# Substitutions in an antibody Fv modelled against a Geobacteraceae DUF2442 protein

Target, a DUF2442 domain-containing protein from Geobacteraceae, possibly one domain of it: MYWDVISATVTNHLEFSVTFADGLSGRVKLLPTHLHGVFAPLGDPDMFNRLQVSDGFVSWPGNIDLAPDAMYEAIRRDGEWLLD

Starting Fv, heavy chain (HC) and light chain (LC): VH: QVQLVQSGAEVKKPGASVKVSCKASGYTSLHQRISWVRQAPGQGIEWMGWIFFLNGKANYAQKVQGRVTMTTDRSTSTAYMDLRSLRSDDTAVYYCARRLAYYPGLSDDEYYMEVWGQGTTVTVSS VL: DVVMTQSPLSLPVTLGQPASISCRSSQSLELGKGYTFLNWFQQRPGQSPRRLIYKVSNRDSGVPDRFSGSGSGTDFTLKISRVEAEDVGFYYCMQDLQSLDTFGGGTKVEIK

Predicted complex (target, then binder):
Amino acid sequence: MYWDVISATVTNHLEFSVTFADGLSGRVKLLPTHLHGVFAPLGDPDMFNRLQVSDGFVSWPGNIDLAPDAMYEAIRRDGEWLLD
Amino acid sequence: QVQLVQSGAEVKKPGASVKVSCKASGYTSLHQRISWVRQAPGQGIEWMGWIFFLNGKANYAQKVQGRVTMTTDRSTSTAYMDLRSLRSDDTAVYYCARRLAYYPGLSDDEYYMEVWGQGTTVTVSS
Amino acid sequence: DVVMTQSPLSLPVTLGQPASISCRSSQSLELGKGYTFLNWFQQRPGQSPRRLIYKVSNRDSGVPDRFSGSGSGTDFTLKISRVEAEDVGFYYCMQDLQSLDTFGGGTKVEIK
């Protein structure tokens, strides 16, 4: 799918850049208000820096992941995805 | 509220193949990730792989690599696991399990929830 | 792969008495500060597995408080404070530090 993530790179704490299969790219930033429930561990840089791409989506240890189509649409529309 | 309903029991001969279905009903989403595991009689649970509904991409355990294909049908919210070249040691109960990838508006409870199918018994015998 | 080892393999218990199940991982399941990726599953006779405990000690929704989990690093314990008839079945530890793919061998809990 065109919204498949092909690469993702941590650029700052709670922030990464992403490139999709069709060449669209942008940044994703997790705001502190998003760090609750299953996402709370990502506030630790040792956890956040374990970001990986698995078969078209980004994930972290513990099966923490983000839907690539939602990410794509936010980046297409706004140039970035701010998770709050 | 979400239920995973699997296809019925199968009896197969060595060398045949089997295709197990796993239909999500109730509240469903394209953001479903379906894992497949199996449990041979008297044995523990063995992970086989997973597939993401949104893009249809699968990841397989090495032990079954080359013999298994996982697919999805988005229009019916159904995942399939096709195991080929069956051997007697493929006799097991096969389970599907579902989690969601995060998307805006999804609550923590919904995101972390893991739902299991009822299991499908596959017996491989001559 | 992370190997998960459970003991005992079989655990006969008397109704109303406590039960304790041990799980050991071949490597630490800790990452960062205070996050440990160890889960416990229950499988009642004739039913599919059900998650009871996540991240060592957090009870899943609807799980009775007689179930508790503890441990750190590589050594973990599931306790049932007072065994009830409905607690008969198999219990599995599972790690999800690295993708959902490694379960312990299971512990059969039965009423003696």

The site has an acidic stretch, with target D4, D55, D65 and D69 lying around F57 and P68, which HC CDR-H1 and CDR-H2 cover. CDR-H3 meets target H34, V38, F39 and the backbone from N63 to A67. The LC lies against target P41, D44, M47, R50, P61 and G62.

Every structure and outcome here is a computed prediction, and none is a laboratory measurement. Numbering runs sequentially along each chain and follows no antibody scheme. Each design is built on the parent, the best sequence up to that point, and compared with it.

Design 1. HC F52Y and HC Y102W are made together, and predicted affinity rises. In CDR-H2, Y52 rests on target F57 and P68 just as the phenylalanine does. In CDR-H3, W102 keeps the tyrosine's contacts with target H34, F39 and L66 and extends to W81 and L83. Its backbone still hydrogen-bonds to target D65 and A67, though the bond to the D65 main chain goes. The larger indole plausibly fills this mostly hydrophobic pocket more fully, but neither substitution is tested alone. Both enter the parent.

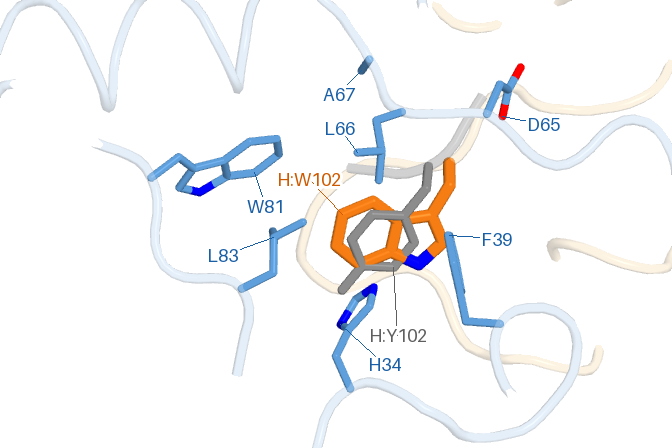
HC Y102W with target H34, F39, L66, W81 and L83, showing the old side chain in gray, the new one in orange and target residues in blue. Dashes in these pictures mark polar contacts in a single prediction; the discussion ignores those that don't recur across predictions.

Design 2. With LC D96S in CDR-L3, the modelled interaction gets weaker. The backbone hydrogen bond to target G62 survives, since it needs no particular side chain, but serine loses the aspartate's close fit against that glycine. HC D108 also loses its bond to the target G37 backbone. These modest losses may account for the drop. The parent keeps D96.

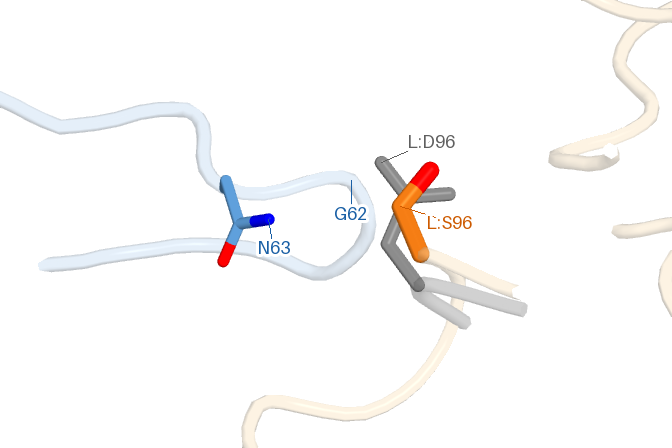
LC D96S beside target G62 and N63.

Design 3. The pair HC P104Y and LC L31V is predicted to bind worse. In CDR-H3, P104 sits against target A70 and W81, whereas tyrosine only grazes W81 and D84. In CDR-L1, the shorter valine keeps target M47 and R50 but trades P61 for D46. Either exchange could cost nonpolar contact, and neither is kept.

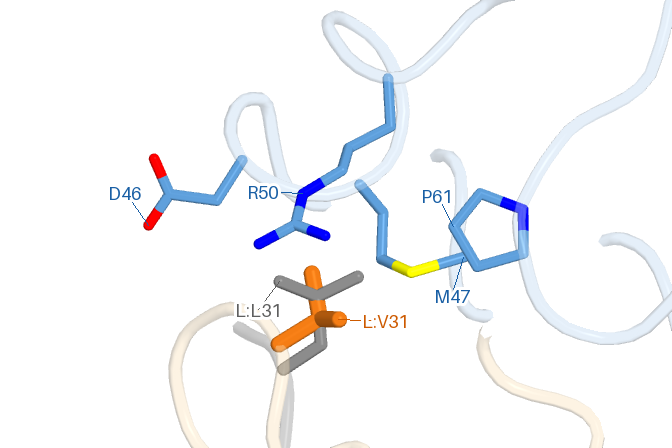
LC L31V among target D46, M47, R50 and P61.

Design 4. LC Y35G removes a CDR-L1 side chain, and the modelled interaction gets much stronger. The tyrosine lies on target P41, while glycine makes no lasting contact. The gains appear on the other chain: HC R33 hydrogen-bonds to target N63, HC Y52 reaches target D55, and HC A101 meets target F57. One inference is that losing the ring, or gaining a flexible backbone, lets the whole Fv settle more favorably. A side chain can touch the target and still be a liability. G35 joins the parent.

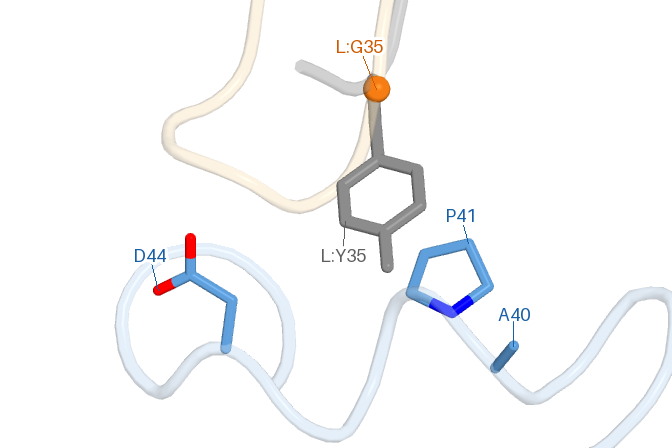
LC Y35G near target A40, P41 and D44.

Design 5. Combining HC Y52F with HC R99Y has a strongly negative predicted effect. Without its hydroxyl, residue 52 leaves target D55 and returns to F57 and P68. In CDR-H3, R99 hydrogen-bonds to the target N63 backbone, but tyrosine finds no steady partner. HC W102 also loses its backbone bond to target D65. Both substitutions remove polar groups facing an acidic surface, and their costs cannot be separated. The parent is unchanged.

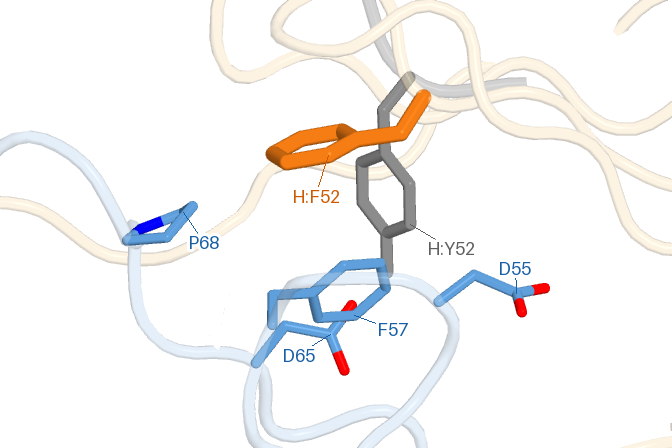
HC Y52F with target D55, F57, D65 and P68.

Design 6. Predicted affinity falls sharply with LC L97Y. This CDR-L3 leucine only brushes target P61 and G62, and the tyrosine adds a hydrogen bond to target R50. The contacts do not explain the loss, though they show that a new bond is no guarantee of improvement. L97 stays.

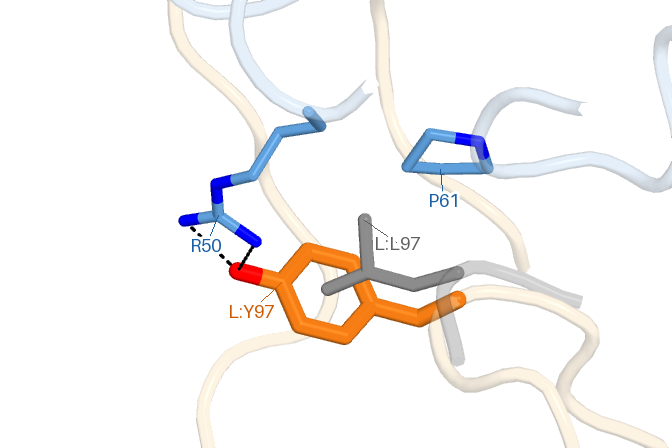
LC L97Y near target R50 and P61.

Design 7. HC R33A and HC Y103F together make the modelled interaction much weaker. Alanine in CDR-H1 cannot replace the arginine's hydrogen bond to target N63. Residue 103 in CDR-H3 is marginal near target A67 with either ring. HC R99 gains a salt bridge to target D65, but HC Y52 leaves target D55 and HC W102 loses its backbone bond to D65. Removing R33 looks the likelier cause, though it is not isolated. Both are discarded.

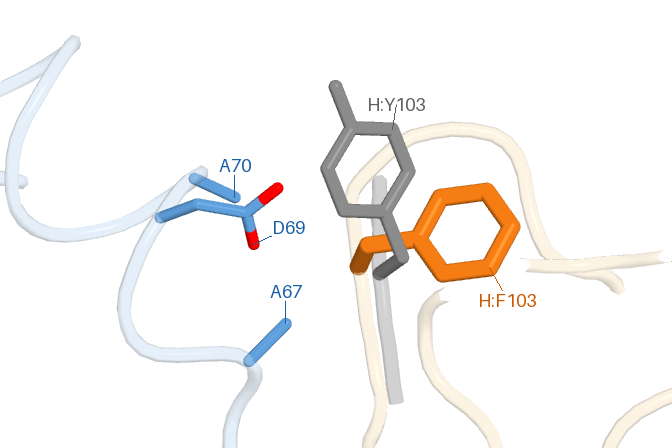
HC Y103F near target A67, D69 and A70.

Design 8. Tyrosines go into CDR-H1 and CDR-H2 as HC H31Y and HC N59Y, and the Fv is predicted to bind far worse. In the parent, H31 lies against target D69 and hydrogen-bonds to it, while N59 is at the fringe near target S54 and D55. The variant has no reliable modelled placement, so its contacts are unknown. Disturbing the histidine–aspartate pair is one possible cause. The parent stands.

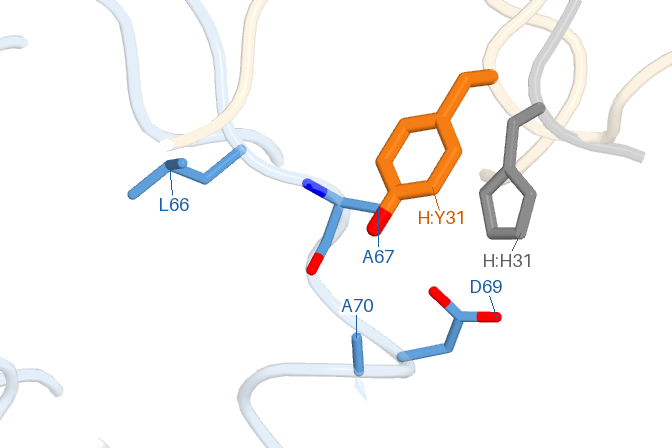
HC H31Y, with the variant laid onto the earlier design's pose, near target L66, A67, D69 and A70.

Design 9. For HC Y52P with LC L31Y, the predicted effect is negative. Proline keeps target F57 but no longer reaches D55. LC Y31 retains the leucine's contacts with target M47, R50 and P61 and adds a hydrogen bond to R50. Elsewhere, HC R33 switches from target N63 to a salt bridge with D65, and HC D108 loses its bond to target H36. The gains evidently do not offset the losses, and neither substitution goes forward.

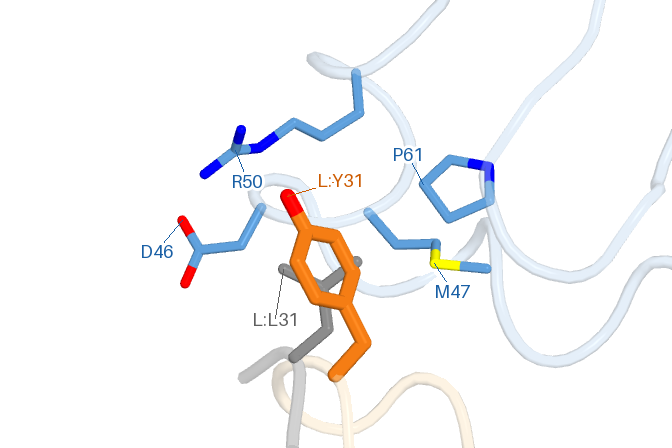
LC L31Y among target D46, M47, R50 and P61.

Design 10. LC G34W in CDR-L1 lowers predicted affinity greatly. The glycine backbone hydrogen-bonds to target D44, whereas with tryptophan the complex cannot be placed with confidence. The loop may have no room for a side chain here, or may need a conformation that favors glycine. G34 is retained.

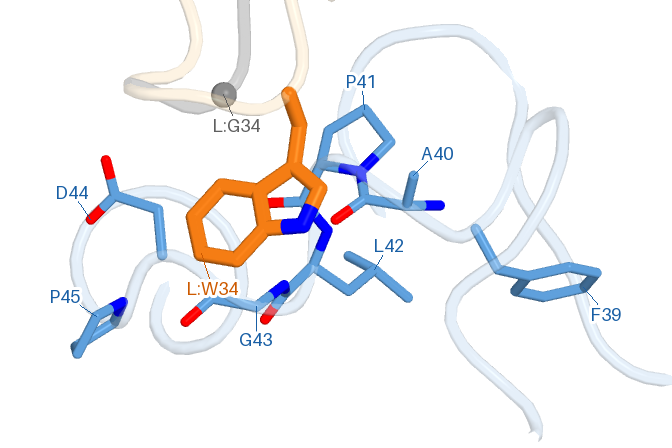
LC G34W, with the variant laid onto the earlier design's pose, beside target residues F39 to P45.

Design 11. LC G34A is paired with LC D101K, and the modelled interaction becomes far weaker. Alanine touches target P41 and M47 but lacks the backbone bond to D44. In CDR-L3, lysine loses the aspartate's hydrogen bond to target N63, and HC R33 loses its bond to N63 as well. The result fits a preference for glycine at LC 34, although the charge reversal could equally be responsible. Neither is adopted.

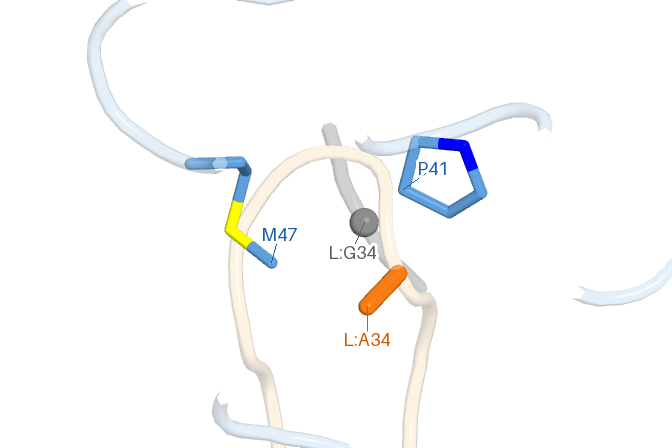
LC G34A, with the old binder laid onto the new pose, beside target P41 and M47.

Design 12. An Fv carrying HC N55Y and LC K33G is predicted to bind much worse. In the parent's CDR-H2, N55 touches target M1 and hydrogen-bonds to target D4 and the D55 backbone. In CDR-L1, K33 lies against target D44 and bonds to it through its backbone. No dependable pose emerges for the variant, so the idea that these compact polar contacts are disrupted remains an inference. The parent carries on.

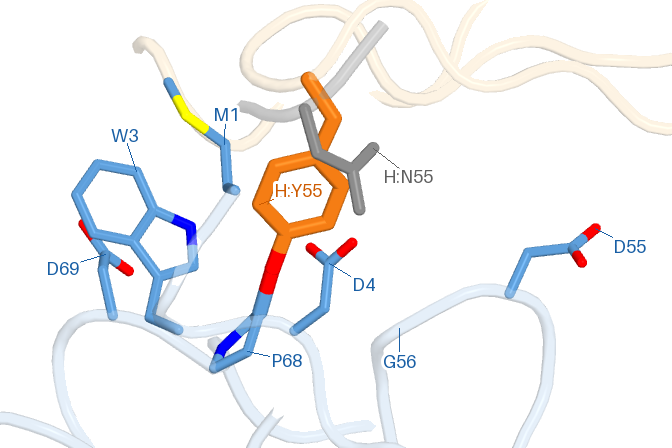
HC N55Y with target M1, W3, D4, D55 and G56.

Design 13. HC Y52D, made alone, has a large negative predicted effect. Tyrosine covers target D55 and F57, but aspartate holds no steady contact. Nearby, HC L54 leaves target F57 and HC N55 leaves target M1. A short carboxylate offers little to an aromatic ring and is probably repelled by target D55 and D65. Y52 remains in the parent.

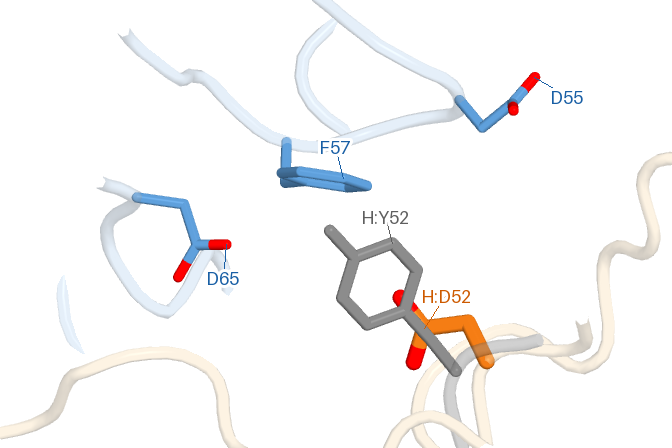
HC Y52D with target D55, F57 and D65.

Design 14. With HC L100I and HC D108Q, both in CDR-H3, predicted affinity falls steeply. Residue 100 hardly meets target D65 in either form. D108 rests on target H36 and hydrogen-bonds to it, while the longer, neutral glutamine bonds to the V38 backbone instead. Losing H36 may matter, but the branched isoleucine could also reshape the loop, and HC P104 does leave target A70. Both are dropped.

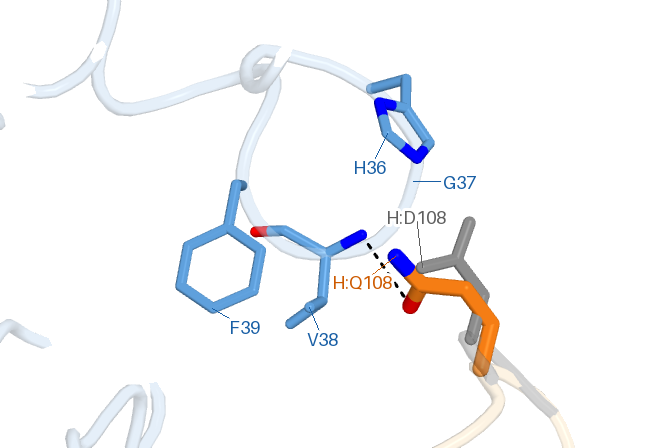
HC D108Q with target H36, G37, V38 and F39.

Design 15. HC Y52R and HC Y112R are introduced, and the modelled interaction gets stronger. R52 preserves the tyrosine's contacts with target D55 and F57 and adds salt bridges to D55 and D65. In CDR-H3, R112 gives up the tyrosine's seat on target V38 and only skims G37 and V38. A long cationic side chain suits an aromatic ring flanked by aspartates, so R52 is the likelier contributor, though it is not tested alone. Both are kept.

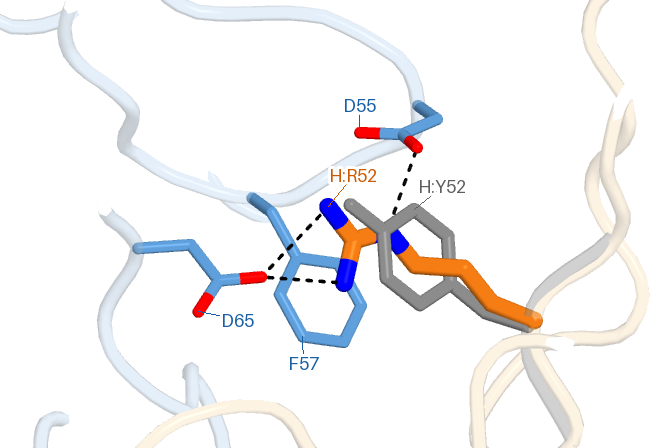
HC Y52R with target D55, F57 and D65.

Design 15 is the best overall. It differs from the start by HC F52R, HC Y102W, HC Y112R and LC Y35G, has a confidently modelled interface, and is predicted to bind far better than the starting Fv.

Final sequence: VH: QVQLVQSGAEVKKPGASVKVSCKASGYTSLHQRISWVRQAPGQGIEWMGWIRFLNGKANYAQKVQGRVTMTTDRSTSTAYMDLRSLRSDDTAVYYCARRLAWYPGLSDDEYRMEVWGQGTTVTVSS VL: DVVMTQSPLSLPVTLGQPASISCRSSQSLELGKGGTFLNWFQQRPGQSPRRLIYKVSNRDSGVPDRFSGSGSGTDFTLKISRVEAEDVGFYYCMQDLQSLDTFGGGTKVEIK

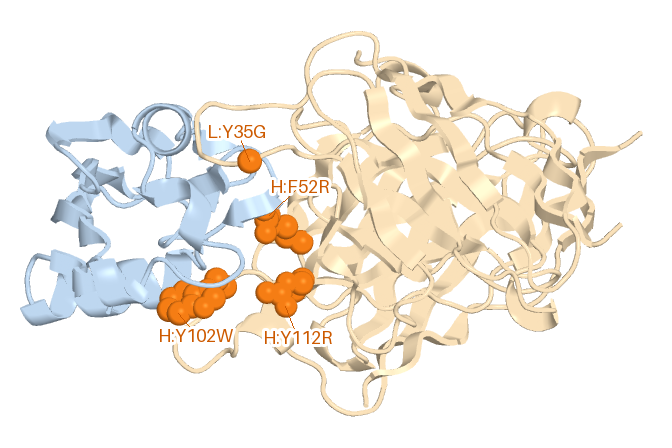
The whole final complex, with the target in pale blue, the binder in pale orange and the side chains that differ from the start as orange spheres.

For this target, the predictions favor a large aromatic at HC 102, in the pocket of target H34, F39, L66, W81 and L83. They favor a long side chain at HC 52 that covers target F57 and reaches D55, with arginine also engaging D65. Both preferences come partly from paired substitutions. The clearest single gain comes from glycine in place of tyrosine at LC 35.

The favored designs also keep a polar network: HC H31 with target D69, HC N55 and K57 with target D4 and D55, HC R33, HC R99 and LC D101 with target N63, HC D108 with target H36, and HC Y111 with target N63 and D65. HC L54, HC P104 and LC L31 supply nonpolar contact around it.

The predictions disfavor aspartate at HC 52, serine at LC 96, tyrosine at LC 97 and bulk at LC 34, where glycine is the safest choice. They also give no reason to trade the existing network for a new bond, since designs that gain a hydrogen bond to target R50 or a salt bridge to D65 can still be predicted to bind worse.